The starting design is a 91-residue helical minibinder that lays its first two helices against the U2 small nuclear ribonucleoprotein B of Hexamita inflata. All structures and changes in binding described here are computed, and none has been measured.

The target sequence, which may be one domain of the protein: MSTNTAYLKNLPMNVKANELKELLMCIAEQYGPVIEIVVKRNNRSTQAFVTFASFKDLDAFLAQKTIEIDDNVVIIERSKANSSVVKV

The starting design: NPLSPAEAERARERVERRIRRSEQAFNSAIRDFRRGEVSPEKLERALQRYSVLEKRMRRRKKKGAVPDDAADRFLEMIDFLKSEIRRILAQ

Backbone model:
Amino acid sequence: MSTNTAYLKNLPMNVKANELKELLMCIAEQYGPVIEIVVKRNNRSTQAFVTFASFKDLDAFLAQKTIEIDDNVVIIERSKANSSVVKV
Amino acid sequence: NPLSPAEAERARERVERRIRRSEQAFNSAIRDFRRGEVSPEKLERALQRYSVLEKRMRRRKKKGAVPDDAADRFLEMIDFLKSEIRRILAQ
Repeated sequence: MSTNTAYLKNLPMNVKANELKELLMCIAEQYGPVIEIVVKRNNRSTQAFVTFASFKDLDAFLAQKTIEIDDNVVIIERSKANSSVVKV
Repeated sequence: NPLSPAEAERARERVERRIRRSEQAFNSAIRDFRRGEVSPEKLERALQRYSVLEKRMRRRKKKGAVPDDAADRFLEMIDFLKSEIRRILAQ
């Protein structure tokens, strides 16, 4: 089960999760239609998953390698699920 | 607390990078729109999204979290992109 999902690390801890989701939507939609954004937070970190409708748009988003949210440099990685890239 | 010179310079670099990335993404979106691959509704949604980013930058500028010059450059970029979208949608 694979998705066109980016994994984001080092999101600001001092911004509410719903506000982060809004900001991430504003940035990610510049690259193409976004299906879902999930923000995960614990006492030490804030992470997110951003799912695109298209693999092409995910690749364009990932090419930034990082994005800027407030004072944080947010690291963008491909989600560890590889099956969306290899369909054989 | 006011930003140190090092913090201010790092903030300028982050803002400049975001400006470049937004302009690049905008140029791609407009090219796709002219090819009929992006709907007018998507451009209208982009106006709303830029307004969210604008409001946040104004708040951060007011709090001193970003140097005034960097914030102003970001806001000028957003105003320009919104203007361009409105011009395109009016035609």

On binder helix 1, Arg14, Arg17, Arg18 and Arg21 meet the target between Gln64 and Asp71. On helix 2, Val52 and Leu53 rest against the target's Cys26, while the surrounding Arg49, Arg56, Arg59 and Arg60 form salt bridges with an acidic rim made of target Glu19, Glu29, Asp70 and Asp71. Every mutation is in the binder, and each variant is built from and compared with the working design, the best one up to that point.

The first variant changes arginine 17 to glutamate, and predicted affinity falls sharply. Arg17 hydrogen-bonds to the target's Thr66 and Gln64 backbone and pairs with its Glu68, whereas the variant cannot be placed reliably on the target. Facing Glu68 with another negative charge probably turns attraction into repulsion.

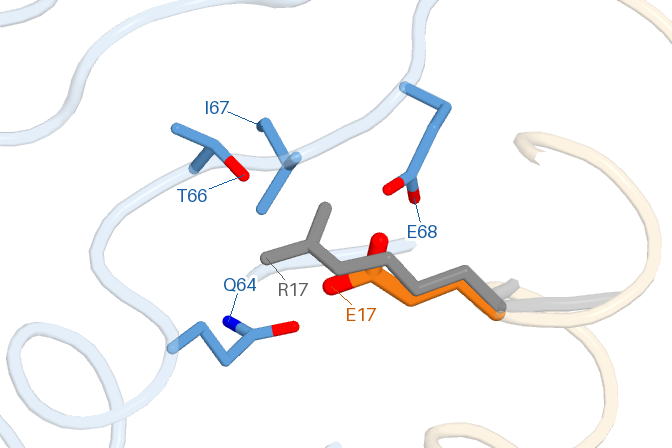
Arginine 17 to glutamate, laid onto the earlier pose, with the old side chain gray, the new one orange, and target Gln64, Thr66, Ile67 and Glu68 blue. Dashes in these pictures mark polar contacts in a single prediction; the text counts only contacts that most of the models share.

Changing arginine 56 to histidine and leucine 81 to alanine makes predicted affinity rise. Arg56 forms salt bridges with target Glu19 and Asp70 and touches Leu23. His56 keeps the Leu23 contact, reaches target Ile69, and hydrogen-bonds to the side chain and backbone of Asp70. The pose shifts, and binder Arg14 moves its salt bridge from target Asp71 to Glu68. A compact, polar ring may suit this partly hydrophobic spot. Position 81, on helix 3, has no lasting target contact before or after, but the mutations are not tested separately. Both enter the working design.

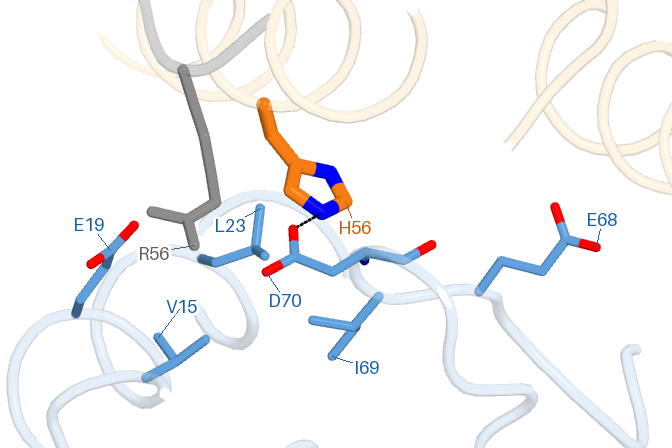
Arginine 56 to histidine, among target Val15, Glu19, Leu23, Glu68, Ile69 and Asp70.

With arginine 21 to phenylalanine and valine 52 to glycine, predicted affinity falls steeply. Arg21 now hydrogen-bonds to the backbone of target Gln30 and lies against Tyr31, while Val52 nestles among target Glu22, Leu23 and Cys26. No dependable pose emerges for the variant. Either mutation could be responsible: a phenyl ring cannot donate that hydrogen bond, and glycine removes packing and tends to loosen a helix.

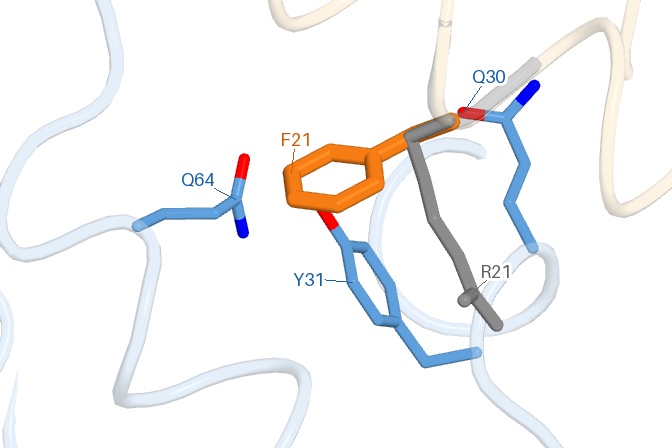
Arginine 21 to phenylalanine, laid onto the earlier pose beside target Gln30, Tyr31 and Gln64.

Arginine 21 to lysine, paired with arginine 59 to lysine, leaves predicted affinity about level. Lys21 loses hold of the target, and Lys59 keeps the salt bridge to target Glu19 but not to Asp70. In the shifted pose, binder Arg14 and Arg17 pair with target Asp71 and Glu68 respectively, which may offset the losses. Neither lysine is kept.

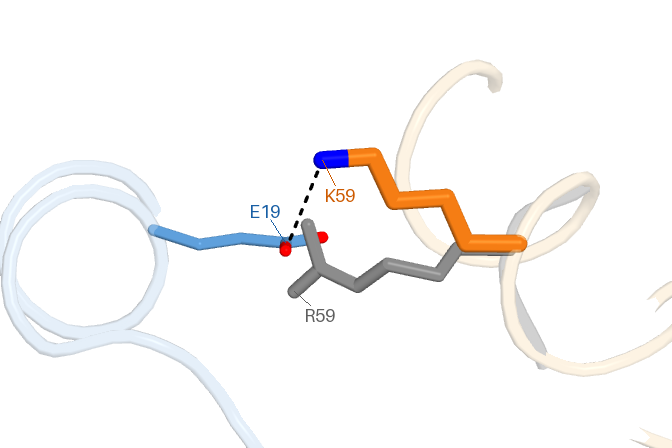
Arginine 59 to lysine beside target Glu19, with the old binder laid onto the new pose.

The next variant takes arginine 18 to glutamine, and predicted affinity rises. Arg18 touches target Ile27 in the working design, while Gln18 has no steady partner, so the contacts do not explain the gain. Less crowding of positive charge on the arginine-rich first helix is one possibility. Gln18 is carried forward.

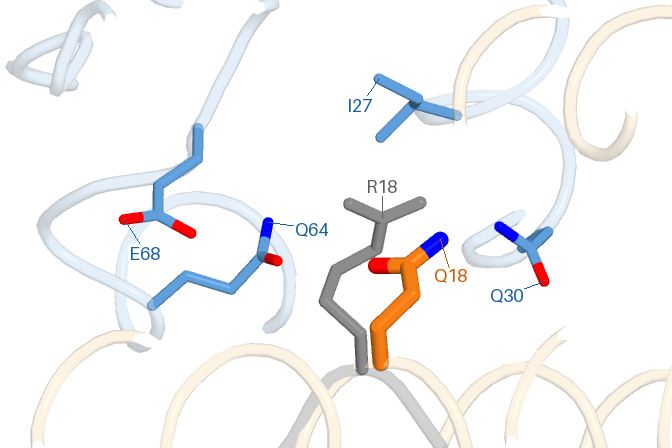
Arginine 18 to glutamine, with target Ile27, Gln30, Gln64 and Glu68.

Mutating lysine 82 to alanine has little effect on predicted affinity. Neither side chain engages the target from this position on helix 3, and the working design keeps its lysine.

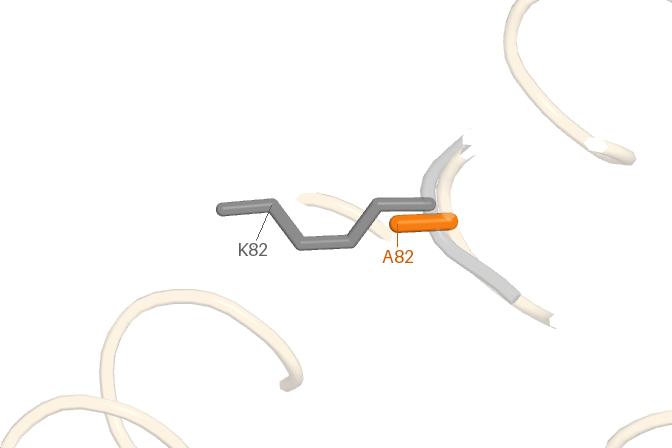
Lysine 82 to alanine, with no target residue close enough to draw.

After a change of arginine 31 to alanine, predicted affinity holds steady. Although it belongs to helix 1, this position makes no persistent target contact as either residue. The mutation is not adopted.

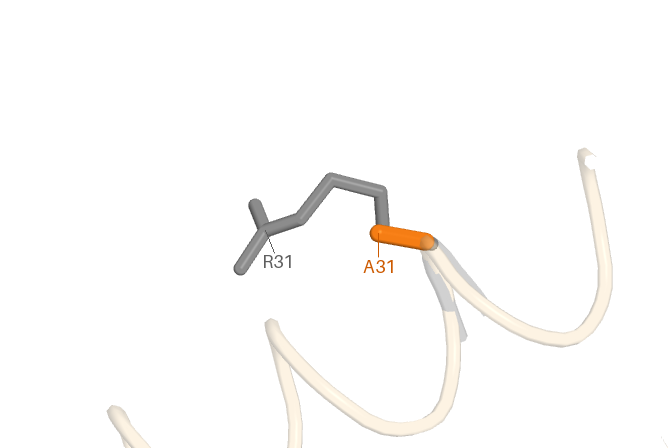
Arginine 31 to alanine, with no target residue nearby.

Arginine 49 to leucine brings a large fall in predicted affinity. Arg49 lies along target Cys26 and Glu29 and forms a salt bridge with the latter; leucine retains only the contact with Cys26. Hydrophobic bulk apparently cannot replace a charged tip that reaches the acid.

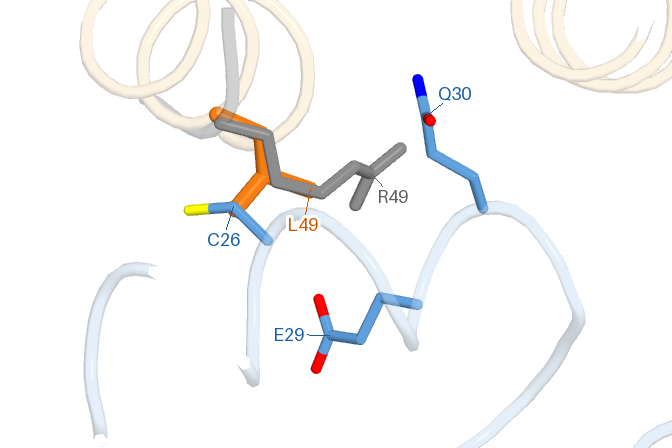
Arginine 49 to leucine, facing target Cys26, Glu29 and Gln30.

When glutamine 18 to arginine is combined with arginine 21 to lysine, predicted affinity falls. Position 18 has no steady contact either way, and Lys21 gives up the arginine's packing against target Gln30 and Tyr31. The binder shifts, and its Ser22 loses a hydrogen bond to Gln30. These losses may matter, but undoing the earlier gain at position 18 could also account for the result.

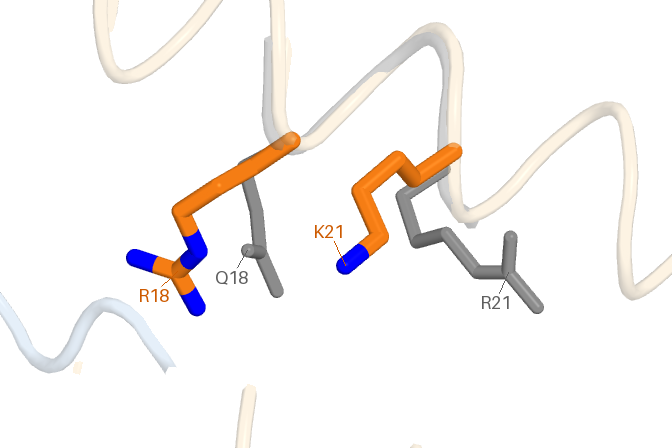
Arginine 21 to lysine and glutamine 18 to arginine, with the old binder laid onto the new pose and no target residue in range.

Serine 4 to threonine leaves predicted affinity essentially unchanged. Neither residue holds the target from this loop near the binder's N-terminus, and serine stays.

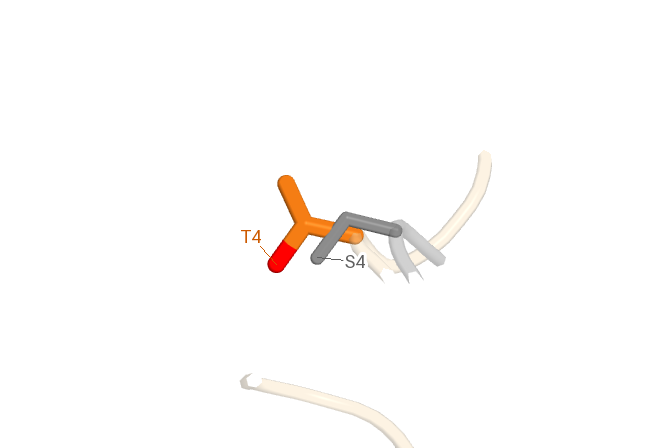
Serine 4 to threonine, with no target residue near enough to show.

In a variant carrying arginine 49 to leucine and alanine 65 to leucine, predicted affinity falls a long way. Leu49 again keeps target Cys26 and loses Glu29. In a binder loop, Ala65 rests on target Asp71, whereas Leu65 only grazes target Asn14. The pose shifts, adding salt bridges elsewhere but separating binder Arg21 and Ser22 from target Gln30. Since Leu49 alone causes a large fall, the effect of Leu65 is unclear, beyond offering no rescue.

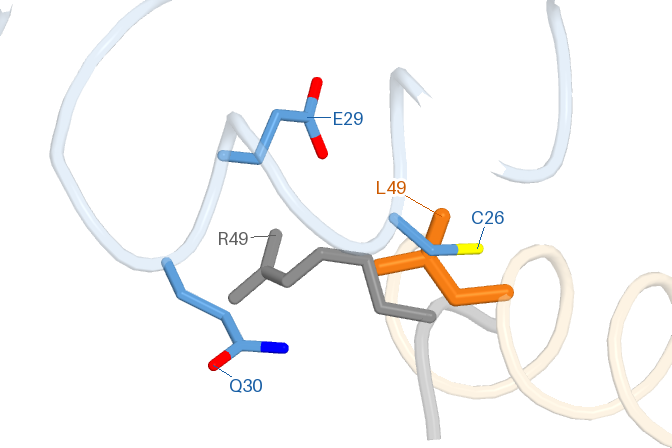
Arginine 49 to leucine, shown with target Cys26, Glu29 and Gln30.

With lysine 42 to arginine, predicted affinity stays about the same. The mutation preserves the charge at a helix 2 position where neither residue finds a stable target partner, and it is set aside.

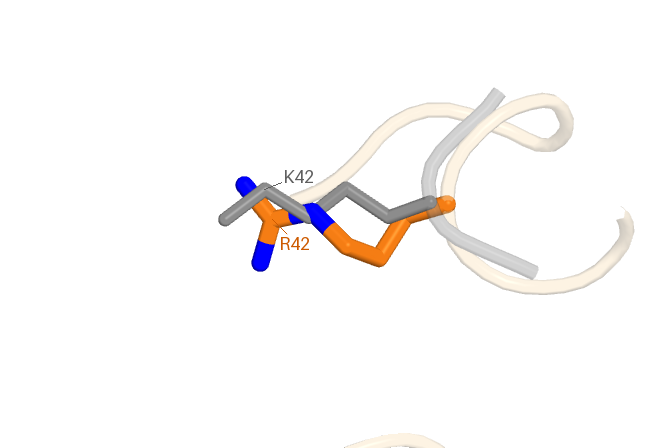
Lysine 42 to arginine, with no target residue in drawing range.

Changing arginine 45 to phenylalanine makes predicted affinity fall sharply. Arg45, a helical turn from binder Arg49, also forms a salt bridge with target Glu29. Phenylalanine makes no lasting contact, and binder Ala65 slips off target Asp71 as well. As at position 49, the likely cost is the lost pairing with Glu29.

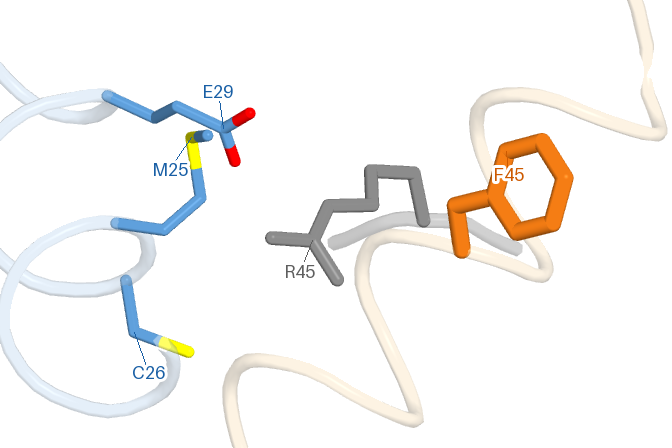
Arginine 45 to phenylalanine, near target Met25, Cys26 and Glu29.

Serine 22 to glutamate comes next, and predicted affinity falls. The serine hydrogen-bonds to target Gln30, while glutamate finds no steady partner. As the pose shifts, binder Arg21 leaves target Gln30 and Tyr31 for Glu68. A longer, negatively charged side chain seems a poor substitute for the small hydroxyl here.

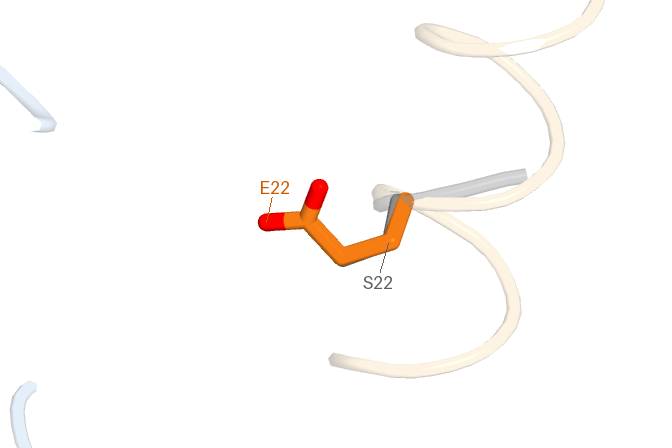
Serine 22 to glutamate, with the old binder laid onto the new pose and no target residue close enough to draw.

Arginine 73 to alanine makes no appreciable difference to predicted affinity. This helix 3 position has no regular contact with the target before or after, and the working design is unchanged.

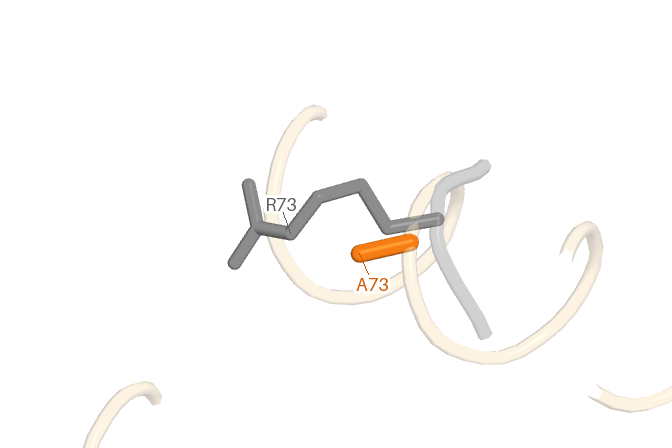
Arginine 73 to alanine, with no target residue close by.

On mutation of arginine 60 to histidine, predicted affinity falls heavily. Arg60 lies against target Glu68 and Asp70, forming a salt bridge with the former and a hydrogen bond to the backbone of the latter. The variant's placement is uncertain. Histidine, shorter and mostly neutral, probably lacks the reach and charge this site needs.

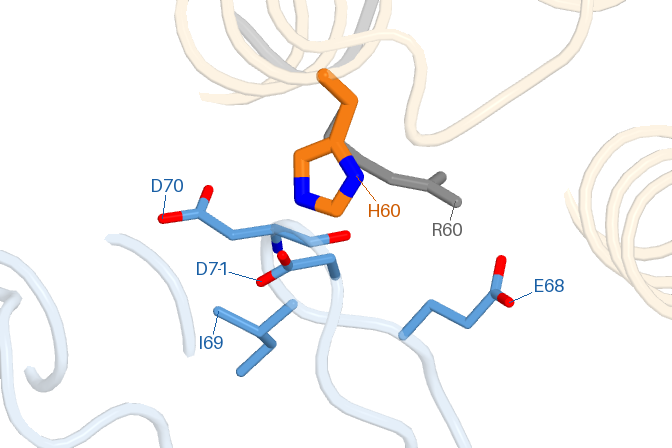
Arginine 60 to histidine, laid onto the earlier pose beside target Glu68, Ile69, Asp70 and Asp71.

Together, lysine 42 to arginine and arginine 59 to lysine produce a steep fall in predicted affinity. Position 42 remains out of steady contact, and Lys59 again holds target Glu19 but loses Asp70. The pose shifts, rearranging the salt bridges of helix 1 and parting binder Arg21 from target Tyr31 and binder Ser22 from target Gln30. Each mutation has appeared in a neutral variant, Lys59 with similar losses, so the contacts do not explain the size of this fall.

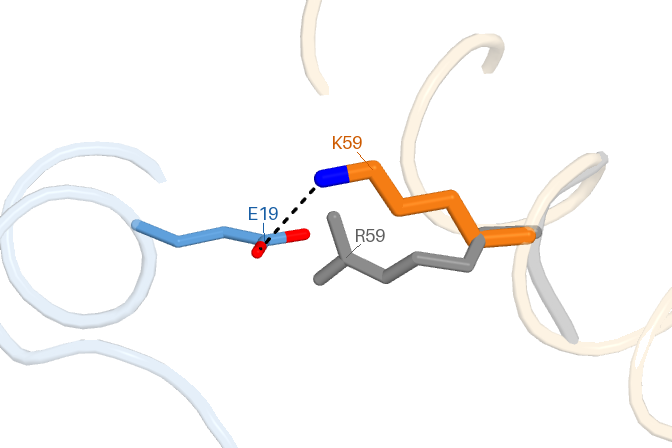
Arginine 59 to lysine near target Glu19, with the old binder overlaid on the new pose.

With leucine 53 to valine, predicted affinity falls far below that of the working design. Leu53 sits against target Cys26, and the variant yields no trustworthy pose. Valine is shorter, branches close to the backbone and is less suited to a helix, so it may fail to preserve this packing.

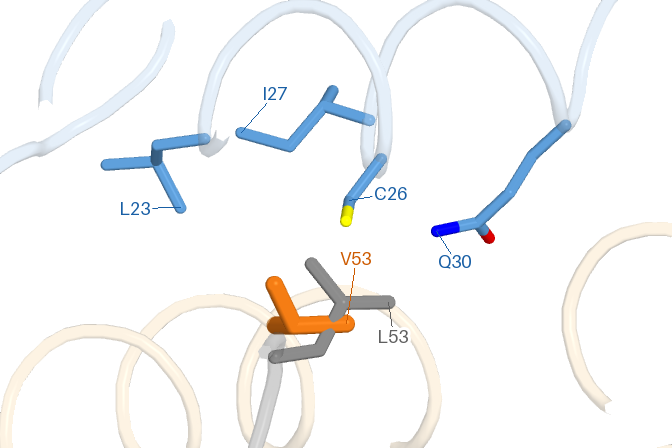
Leucine 53 to valine, with target Leu23, Cys26, Ile27 and Gln30.

The best design overall carries arginine 18 to glutamine, arginine 56 to histidine and leucine 81 to alanine. Its predicted affinity is higher than that of the starting design, and its interface is modelled with confidence.

The final sequence: NPLSPAEAERARERVERQIRRSEQAFNSAIRDFRRGEVSPEKLERALQRYSVLEKHMRRRKKKGAVPDDAADRFLEMIDFAKSEIRRILAQ

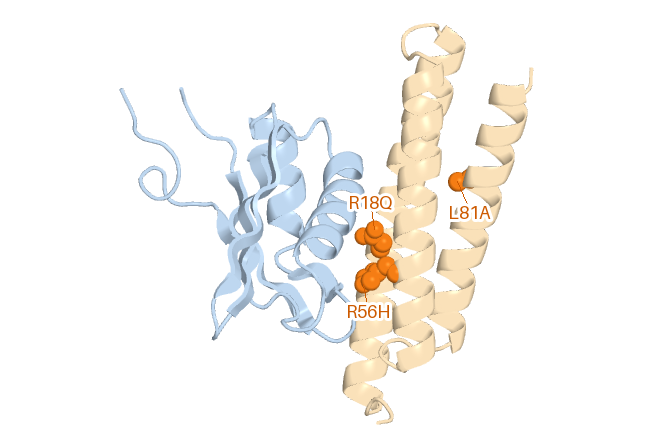
The final complex, with the target pale blue, the binder pale orange, and the mutated side chains Gln18, His56 and Ala81 as orange spheres.

The predictions favor a binder that covers the target's Leu23 and Cys26 with hydrophobic side chains and meets the surrounding acids with long, positive ones. On binder helix 2, that means Val52 and Leu53 at the centre, Arg45 and Arg49 facing target Glu29, Arg59 spanning target Glu19 and Asp70, and Arg60 reaching target Glu68 and Asp70. Histidine appears to suit binder position 56, between the hydrophobic patch and the acidic loop, although its gain is seen only alongside Ala81. On helix 1, the favored arrangement has Arg14 by target Glu68, Arg17 at the backbone of target Thr66, Arg21 and a small, polar Ser22 by target Gln30, and glutamine in preference to arginine at position 18.

The predictions argue against glutamate at binder positions 17 and 22, hydrophobic replacements at 45 and 49, and shorter side chains at 53 and 60. Phenylalanine at 21 with glycine at 52 is also disfavored, and lysine at 59 is risky, being tolerated in one combination but not in another. The single mutations at binder positions 4, 31, 42, 73 and 82, which lack steady contact with the target, leave predicted affinity about where it is.